Editing a minibinder for CDP-6-deoxy-L-threo-D-glycero-4-hexulose-3-dehydrase reductase

Target, the reductase from Gammaproteobacteria (possibly one domain of it): MSSPTITLRASGAQLSAAAGESCLLEILELHDVAVEYQCRSGYCGACRLKLLKGKVAYRQAPLAFVNDGEILPCCCMPLMDIELEI

Starting binder: GPPPKKIKIKKIKAKKLKDGLYYLEIDVNPKLIKIGEEAILEFEFEGKTYELTLRRKPHKRKGSSNSVSFAIDKNSNIYIFGMPPGFEFLQ

Predicted structure:
């Protein structure tokens, strides 16, 4: 199966994971998308992004609260094609 | 000069990590604090009043977070985990 596509709504860019990324934040950084982060471990919430379409998976439940329609890219991976508000 | 804005926080999210230790988040409306301004966030938790002083800085990274994340222990000590994008903790 092909890797999920990450669509960025604001720019229209479509990104794909390369082998070896451990989280969505790394995929975004590899494609030069500057996303806020502080802890990179799911406890501060600074990396929150709005998820417009699709679903993500977390390796383990993050400590930070996850609001409806938002995700923590530093600790999740897309399960399917997704779209981010950025 | 004008005093720092004092913002009273009404909405707090909290979860217990263990006896005597809580993880908390409070939301800050960034429109209330201009770039370069300081603000005092005032909130109550378990019968005690706390203040957090923040300053808003220029910020380019993308993000949707408006939350300060921190812990409070049984002795009322605060341990900052994270700030809303573009904010720095002063005191």
């Amino acid at each position: 199966m092909s890797s999920p596509t990450i669509t960025l709504r604001a720019s229209g860019a479509q990104l794909s994971a390369a082998a070896g990324e451990s989280c969505l934040l790394e995929i975004l950084e590899l494609h030069d998308v500057a996303v806020e982060y502080q802890c990179r471990s799911g406890y501060c919430g600074a990396c929150r992004l709005k998820l417009l379409k699709g679903k993500v998976a977390y390796r383990q439940a993050p400590l930070a609260f996850v609001n409806d329609g938002e995700i923590l890219p530093c600790c999740c991976m897309p399960l399917m094609d997704i779209e981010l508000e950025i | 000069g004008p005093p720092p804005k004092k913002i009273k926080i009404k909405k707090i999210k909290a979860k217990k990590l263990k006896d005597g230790l809580y993880y908390l988040e409070i939301d800050v409306n960034p429109k209330l604090i201009k770039i370069g301004e300081e603000a005092i966030l005032e909130f109550e938790f378990e019968g005690k009043t706390y203040e957090l002083t923040l300053r808003r800085k220029p910020h380019k990274r993308k993000g949707s977070s408006n939350s300060v994340s921190f812990a409070i222990d049984k002795n009322s000590n605060i341990y900052i985990f994270g700030m809303p994008p573009g904010f720095e903790f002063l005191q």

All structures and outcomes here are computed predictions, plausible but untested by experiment.

1. Q: M83Q changes a binder loop residue whose backbone hydrogen-bonds to target Q38. How well does this mutant bind compared with the reference, meaning the best design so far (here the starting binder)? A: Probably less well, so M83 stays. The mutant cannot be placed reliably on the target. Glutamine could make the same backbone bond, so that contact does not explain the loss.

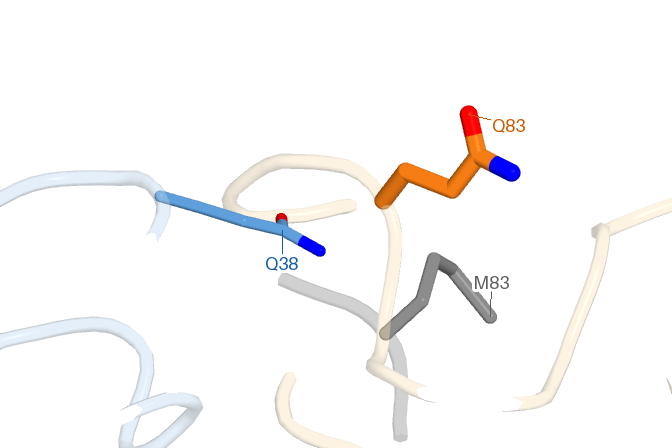
M83Q beside target Q38, with the old side chain gray, the new one orange and target residues blue. Here and below, any dashes link polar atoms that lie close in one sampled model; the text goes by what most predictions agree on, which may be fewer bonds.

2. Q: Binder K13, on strand 2, rests against target F65 and hydrogen-bonds to target N67. Is K13W worth pursuing for binding? A: No, it is predicted to bind far worse. No dependable bound structure emerges. A rigid indole may be unable to reach both partners as the slender, amine-tipped lysine does.

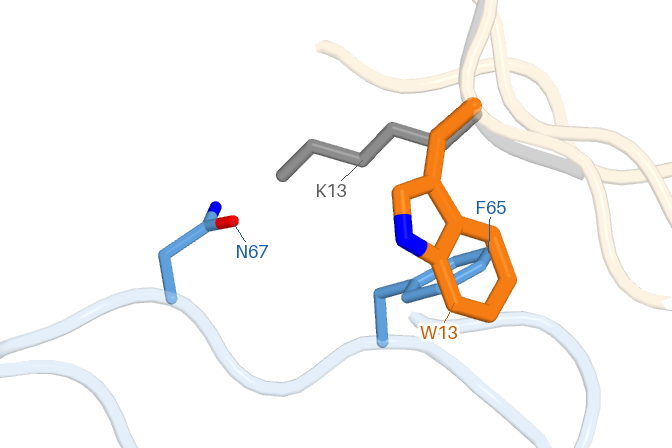
K13W overlaid on the reference pose, with target F65 and N67.

3. Q: Binder A14, also on strand 2, only grazes target F65. True or false: A14K binds less tightly than the reference. A: False; it is predicted to bind more tightly and becomes the reference. Lysine also just grazes F65, so the contacts leave the gain unexplained. It may suit a strand better than alanine does.

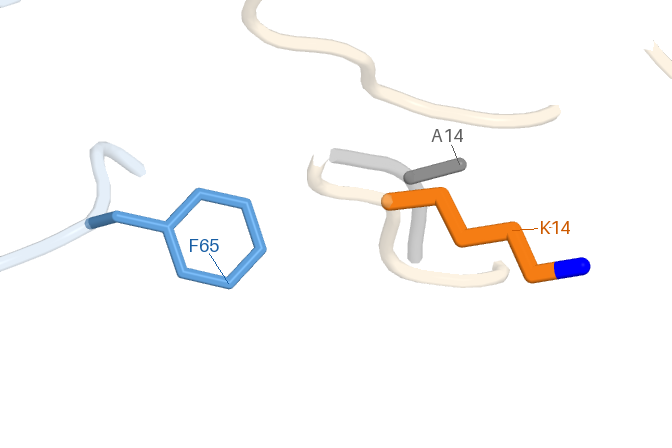
A14K near target F65.

4. Q: Binder loop residue S64 pairs backbone to backbone with target R48 and leans on target L49. Would S64T outcompete the reference? A: Plausibly not; they look evenly matched in the prediction, and S64 stays. Threonine keeps the pairing and adds a hydrogen bond to the R48 backbone but loses the L49 contact, changes that may cancel.

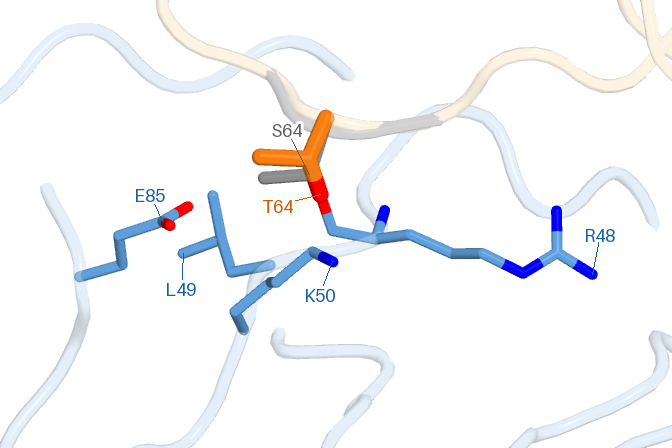
S64T with target R48, L49, K50 and E85.

5. Q: Binder loop residue P84 has only glancing contact with target Q38. After P84S, how well does the binder bind? A: Probably less well than before. Serine makes no lasting target contact. Binder S67 gains a hydrogen bond to target R48, but binder E25 loses its bond to the target F65 backbone, and binder S64 and F81 lose contact with target L49 and C44, respectively. Proline's stiffness may help position the wider interface.

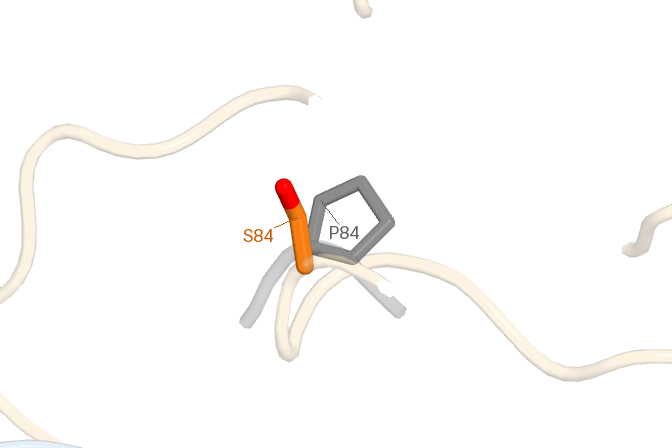
P84S, with no target residue near enough to draw.

6. Q: K13V replaces the strand 2 lysine that touches target F65 and hydrogen-bonds to target N67. Is it worth pursuing? A: No, predicted binding is much worse, and K13 stays. The mutant finds no convincing fit. Valine is short and its side chain cannot hydrogen-bond; since tryptophan also fails, this site seems to need flexible reach with a polar tip.

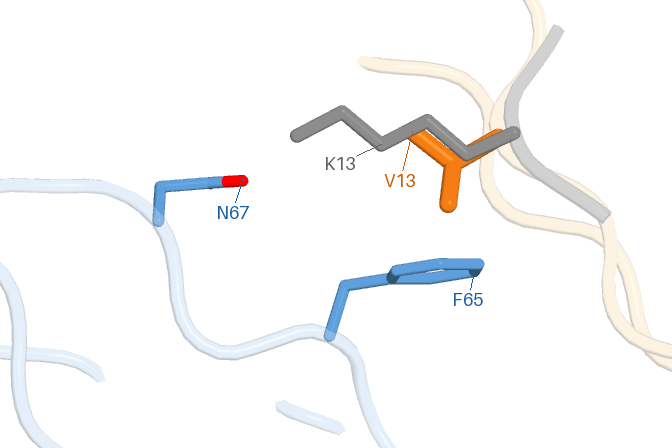
K13V overlaid on the reference pose, with target F65 and N67.

7. Q: Binder loop residue P85 lies against target E36. True or false: P85V binds less tightly than the reference. A: False; modelled binding is tighter, and the edit is kept alongside A14K. Valine touches the same E36, so no new partner accounts for this. It may let the loop relax while keeping a compact, uncharged side chain there.

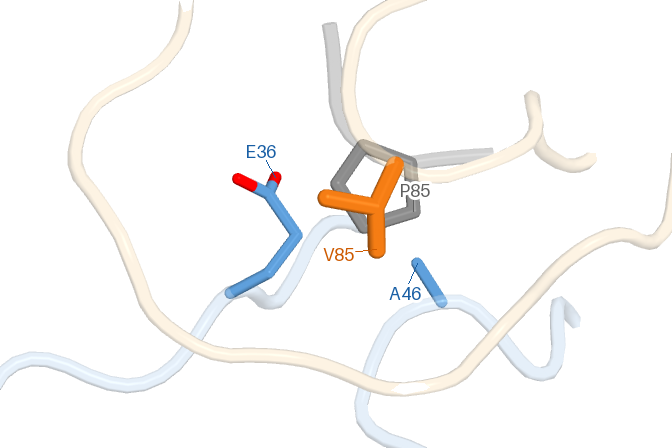
P85V with target E36 and A46.

8. Q: K14A restores the original strand 2 residue, removing a lysine that brushes target F65. Would this mutant outcompete the reference? A: No, it is expected to lose. Alanine brushes F65 too, so the contacts again give no reason. The reversal suggests that lysine's advantage persists with binder V85 present.

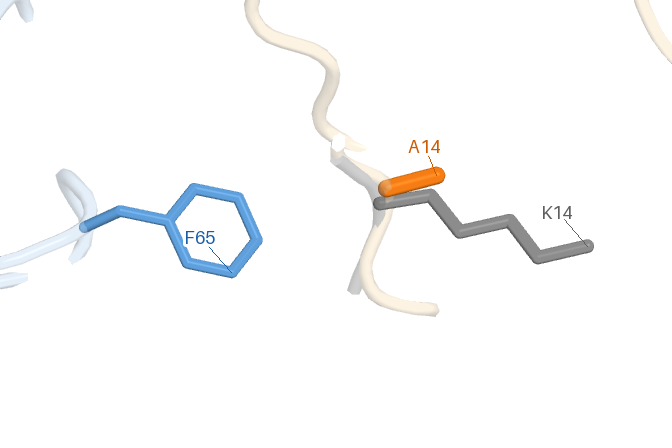
K14A near target F65.

9. Q: K14Y puts an aromatic ring in place of that same lysine at the edge of target F65. How well does the binder bind now? A: Probably about as well as before, so K14 stays. Tyrosine's contact is just as faint. Positive charge therefore seems unnecessary here; both residues are larger than alanine and may support the strand better.

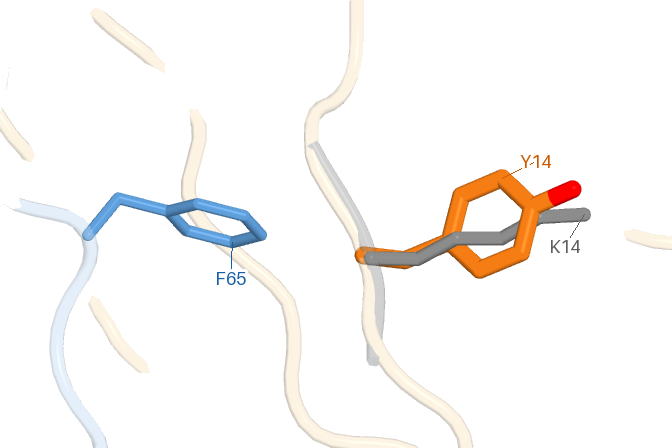
K14Y near target F65.

10. Q: Binder loop residue S65 touches target A46 and R48, and hydrogen-bonds to R48 and the target G45 backbone. Is S65P worth pursuing? A: No, it is computed to bind far worse. Its placement on the target is uncertain. Proline has neither a hydroxyl nor a backbone NH, and its ring may bend the loop away from these partners.

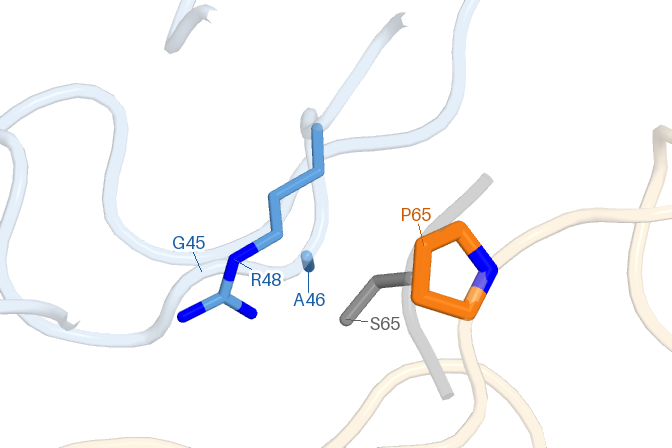
S65P with target G45, A46 and R48.

11. Q: Binder loop residue V85 sits against target E36. True or false: V85E binds less tightly than the reference. A: True, it is predicted to bind much less tightly, and V85 stays. No trustworthy complex forms. The likely cause is repulsion between the new carboxylate and E36, which neither proline nor valine would face.

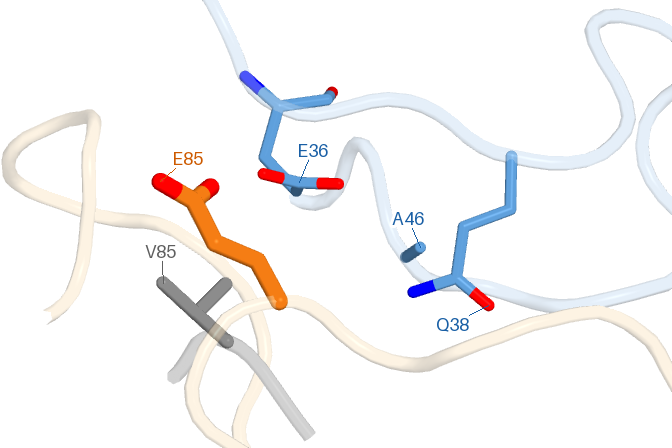
V85E overlaid on the reference pose, with target E36, Q38 and A46.

12. Q: Binder Y23, on strand 3, lies across target L63, A64 and F65 and hydrogen-bonds to the target Y43 backbone. Would Y23L outcompete the reference? A: No, it is expected to lose by a wide margin. The mutant has no well-defined bound position. Leucine is hydrophobic but lacks both the flat ring and the hydroxyl, and either loss could matter.

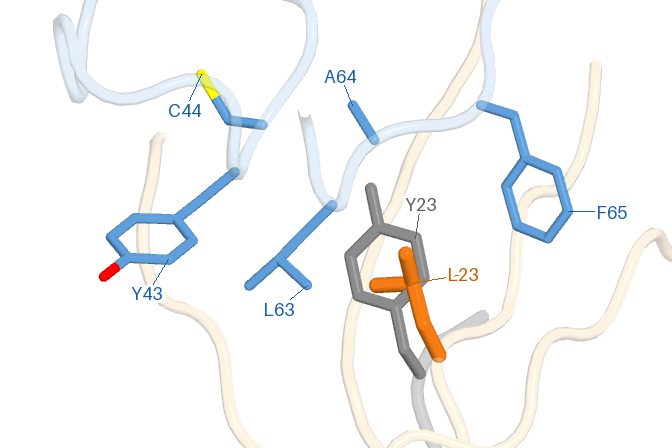
Y23L with target Y43, C44, L63, A64 and F65.

13. Q: S65N replaces the loop serine that touches target A46 and hydrogen-bonds to target G45 and R48. How well does this mutant bind? A: Probably better than before, and it becomes the reference. Asparagine keeps the R48 hydrogen bond and nestles against G45 and A46, giving up the bond to G45. Binder R61 trades contact with target Y37 for a hydrogen bond to the target V35 backbone. Unlike proline, the amide may fill this space while still offering R48 a polar partner.

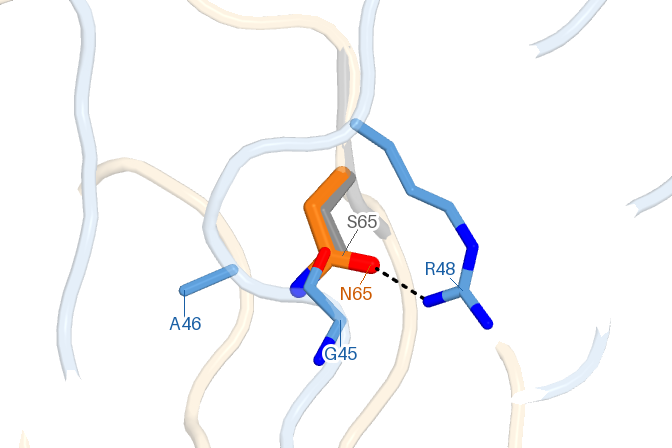
S65N with target G45, A46 and R48.

14. Q: Binder F81, on strand 7, presses against target Y43 and C44. Is F81W worth pursuing? A: No, modelled binding is far worse. Tryptophan keeps both contacts and reaches target L63, while binder R61 and N65 gain packing against target Y37 and R48, respectively. However, binder E25 loses its hydrogen bond to the target F65 backbone. The larger ring may shift the binder's sheet at a cost that the extra contacts do not repay.

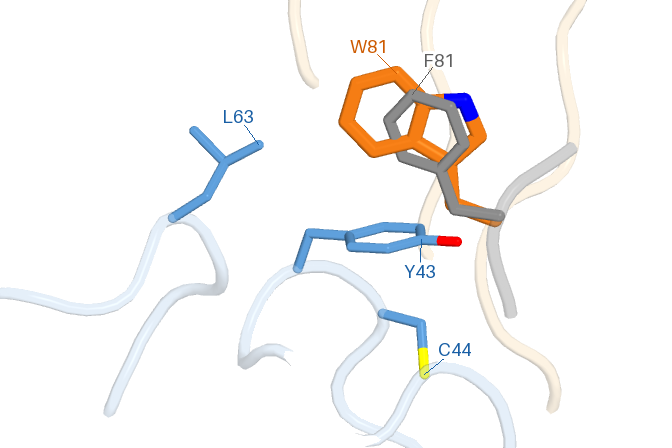
F81W with target Y43, C44 and L63.

15. Q: Binder loop residue G63 scarcely reaches target R48 and L49. True or false: G63S binds less tightly than the reference. A: False; it is predicted to bind more tightly, and the edit is kept. Serine touches target E36 and hydrogen-bonds to the backbones of target A46 and R48. Binder S64 gains a bond to the R48 backbone and contact with target K50, and binder N65 settles against R48, though binder V85 leaves E36. The added hydroxyl probably anchors the loop.

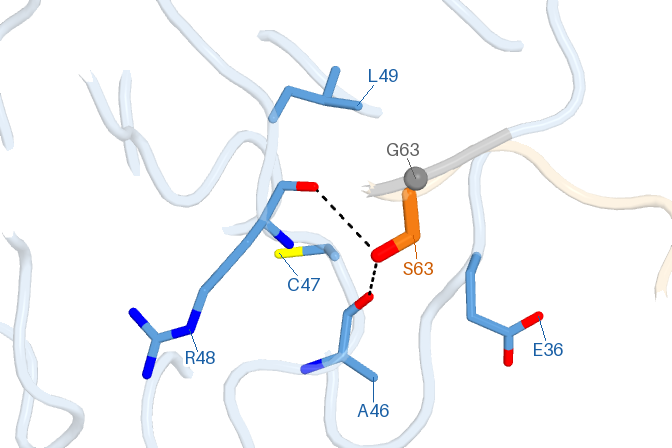
G63S with target E36, A46, C47, R48 and L49.

16. Q: F81N puts a small amide in place of the strand 7 ring that meets target Y43 and C44. Would it outcompete the reference? A: No, it is predicted to lose heavily, and F81 stays. No reliable docked arrangement appears. Asparagine probably leaves this patch uncovered; together with F81W, this suggests a need for a nonpolar group of about phenylalanine's size.

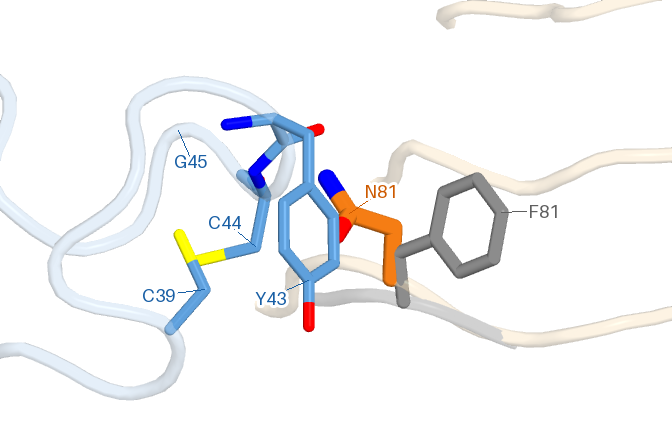
F81N overlaid on the reference pose, with target C39, Y43, C44 and G45.

The best design overall is A14K/G63S/S65N/P85V. It has a confidently modelled interface and is predicted to bind far better than the starting binder.

Final sequence: GPPPKKIKIKKIKKKKLKDGLYYLEIDVNPKLIKIGEEAILEFEFEGKTYELTLRRKPHKRKSSNNSVSFAIDKNSNIYIFGMPVGFEFLQ

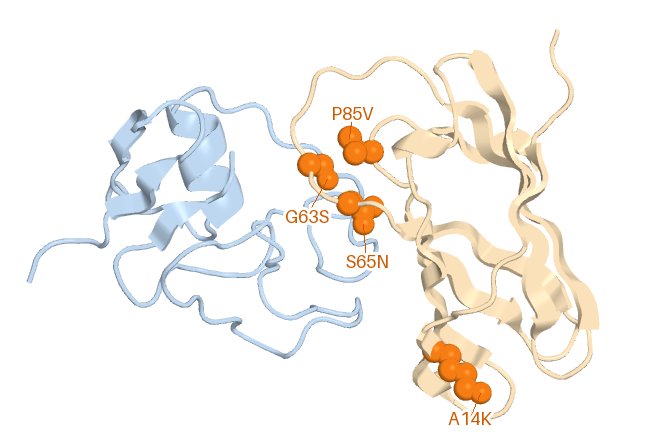
The final complex, with the target pale blue, the binder pale orange and side chains that differ from the start as orange spheres.

Against this site, which consists of target loops, the predictions favor a binder whose strands supply closely fitting side chains: a long, polar-tipped K13 for target F65 and N67, an aromatic, hydrogen-bonding Y23 for target Y43 and L63 to F65, and a nonpolar F81 for target Y43 and C44. Binder E25, which forms a salt bridge with target R48, also belongs to the interface, as do binder K15, L17, R61, K62 and S69, though no edit tests them.

In the binder's loops, the predictions favor small polar residues at 63 to 65 (serine, then serine or threonine, then asparagine) that hydrogen-bond to target A46 and R48. They also favor keeping M83 and P84, with valine at 85. At strand position 14, lysine or tyrosine is preferred to alanine. They argue against proline at binder position 65, an acid at 85 near target E36, leucine at 23, tryptophan or valine at 13, and either a larger ring or a small amide at 81.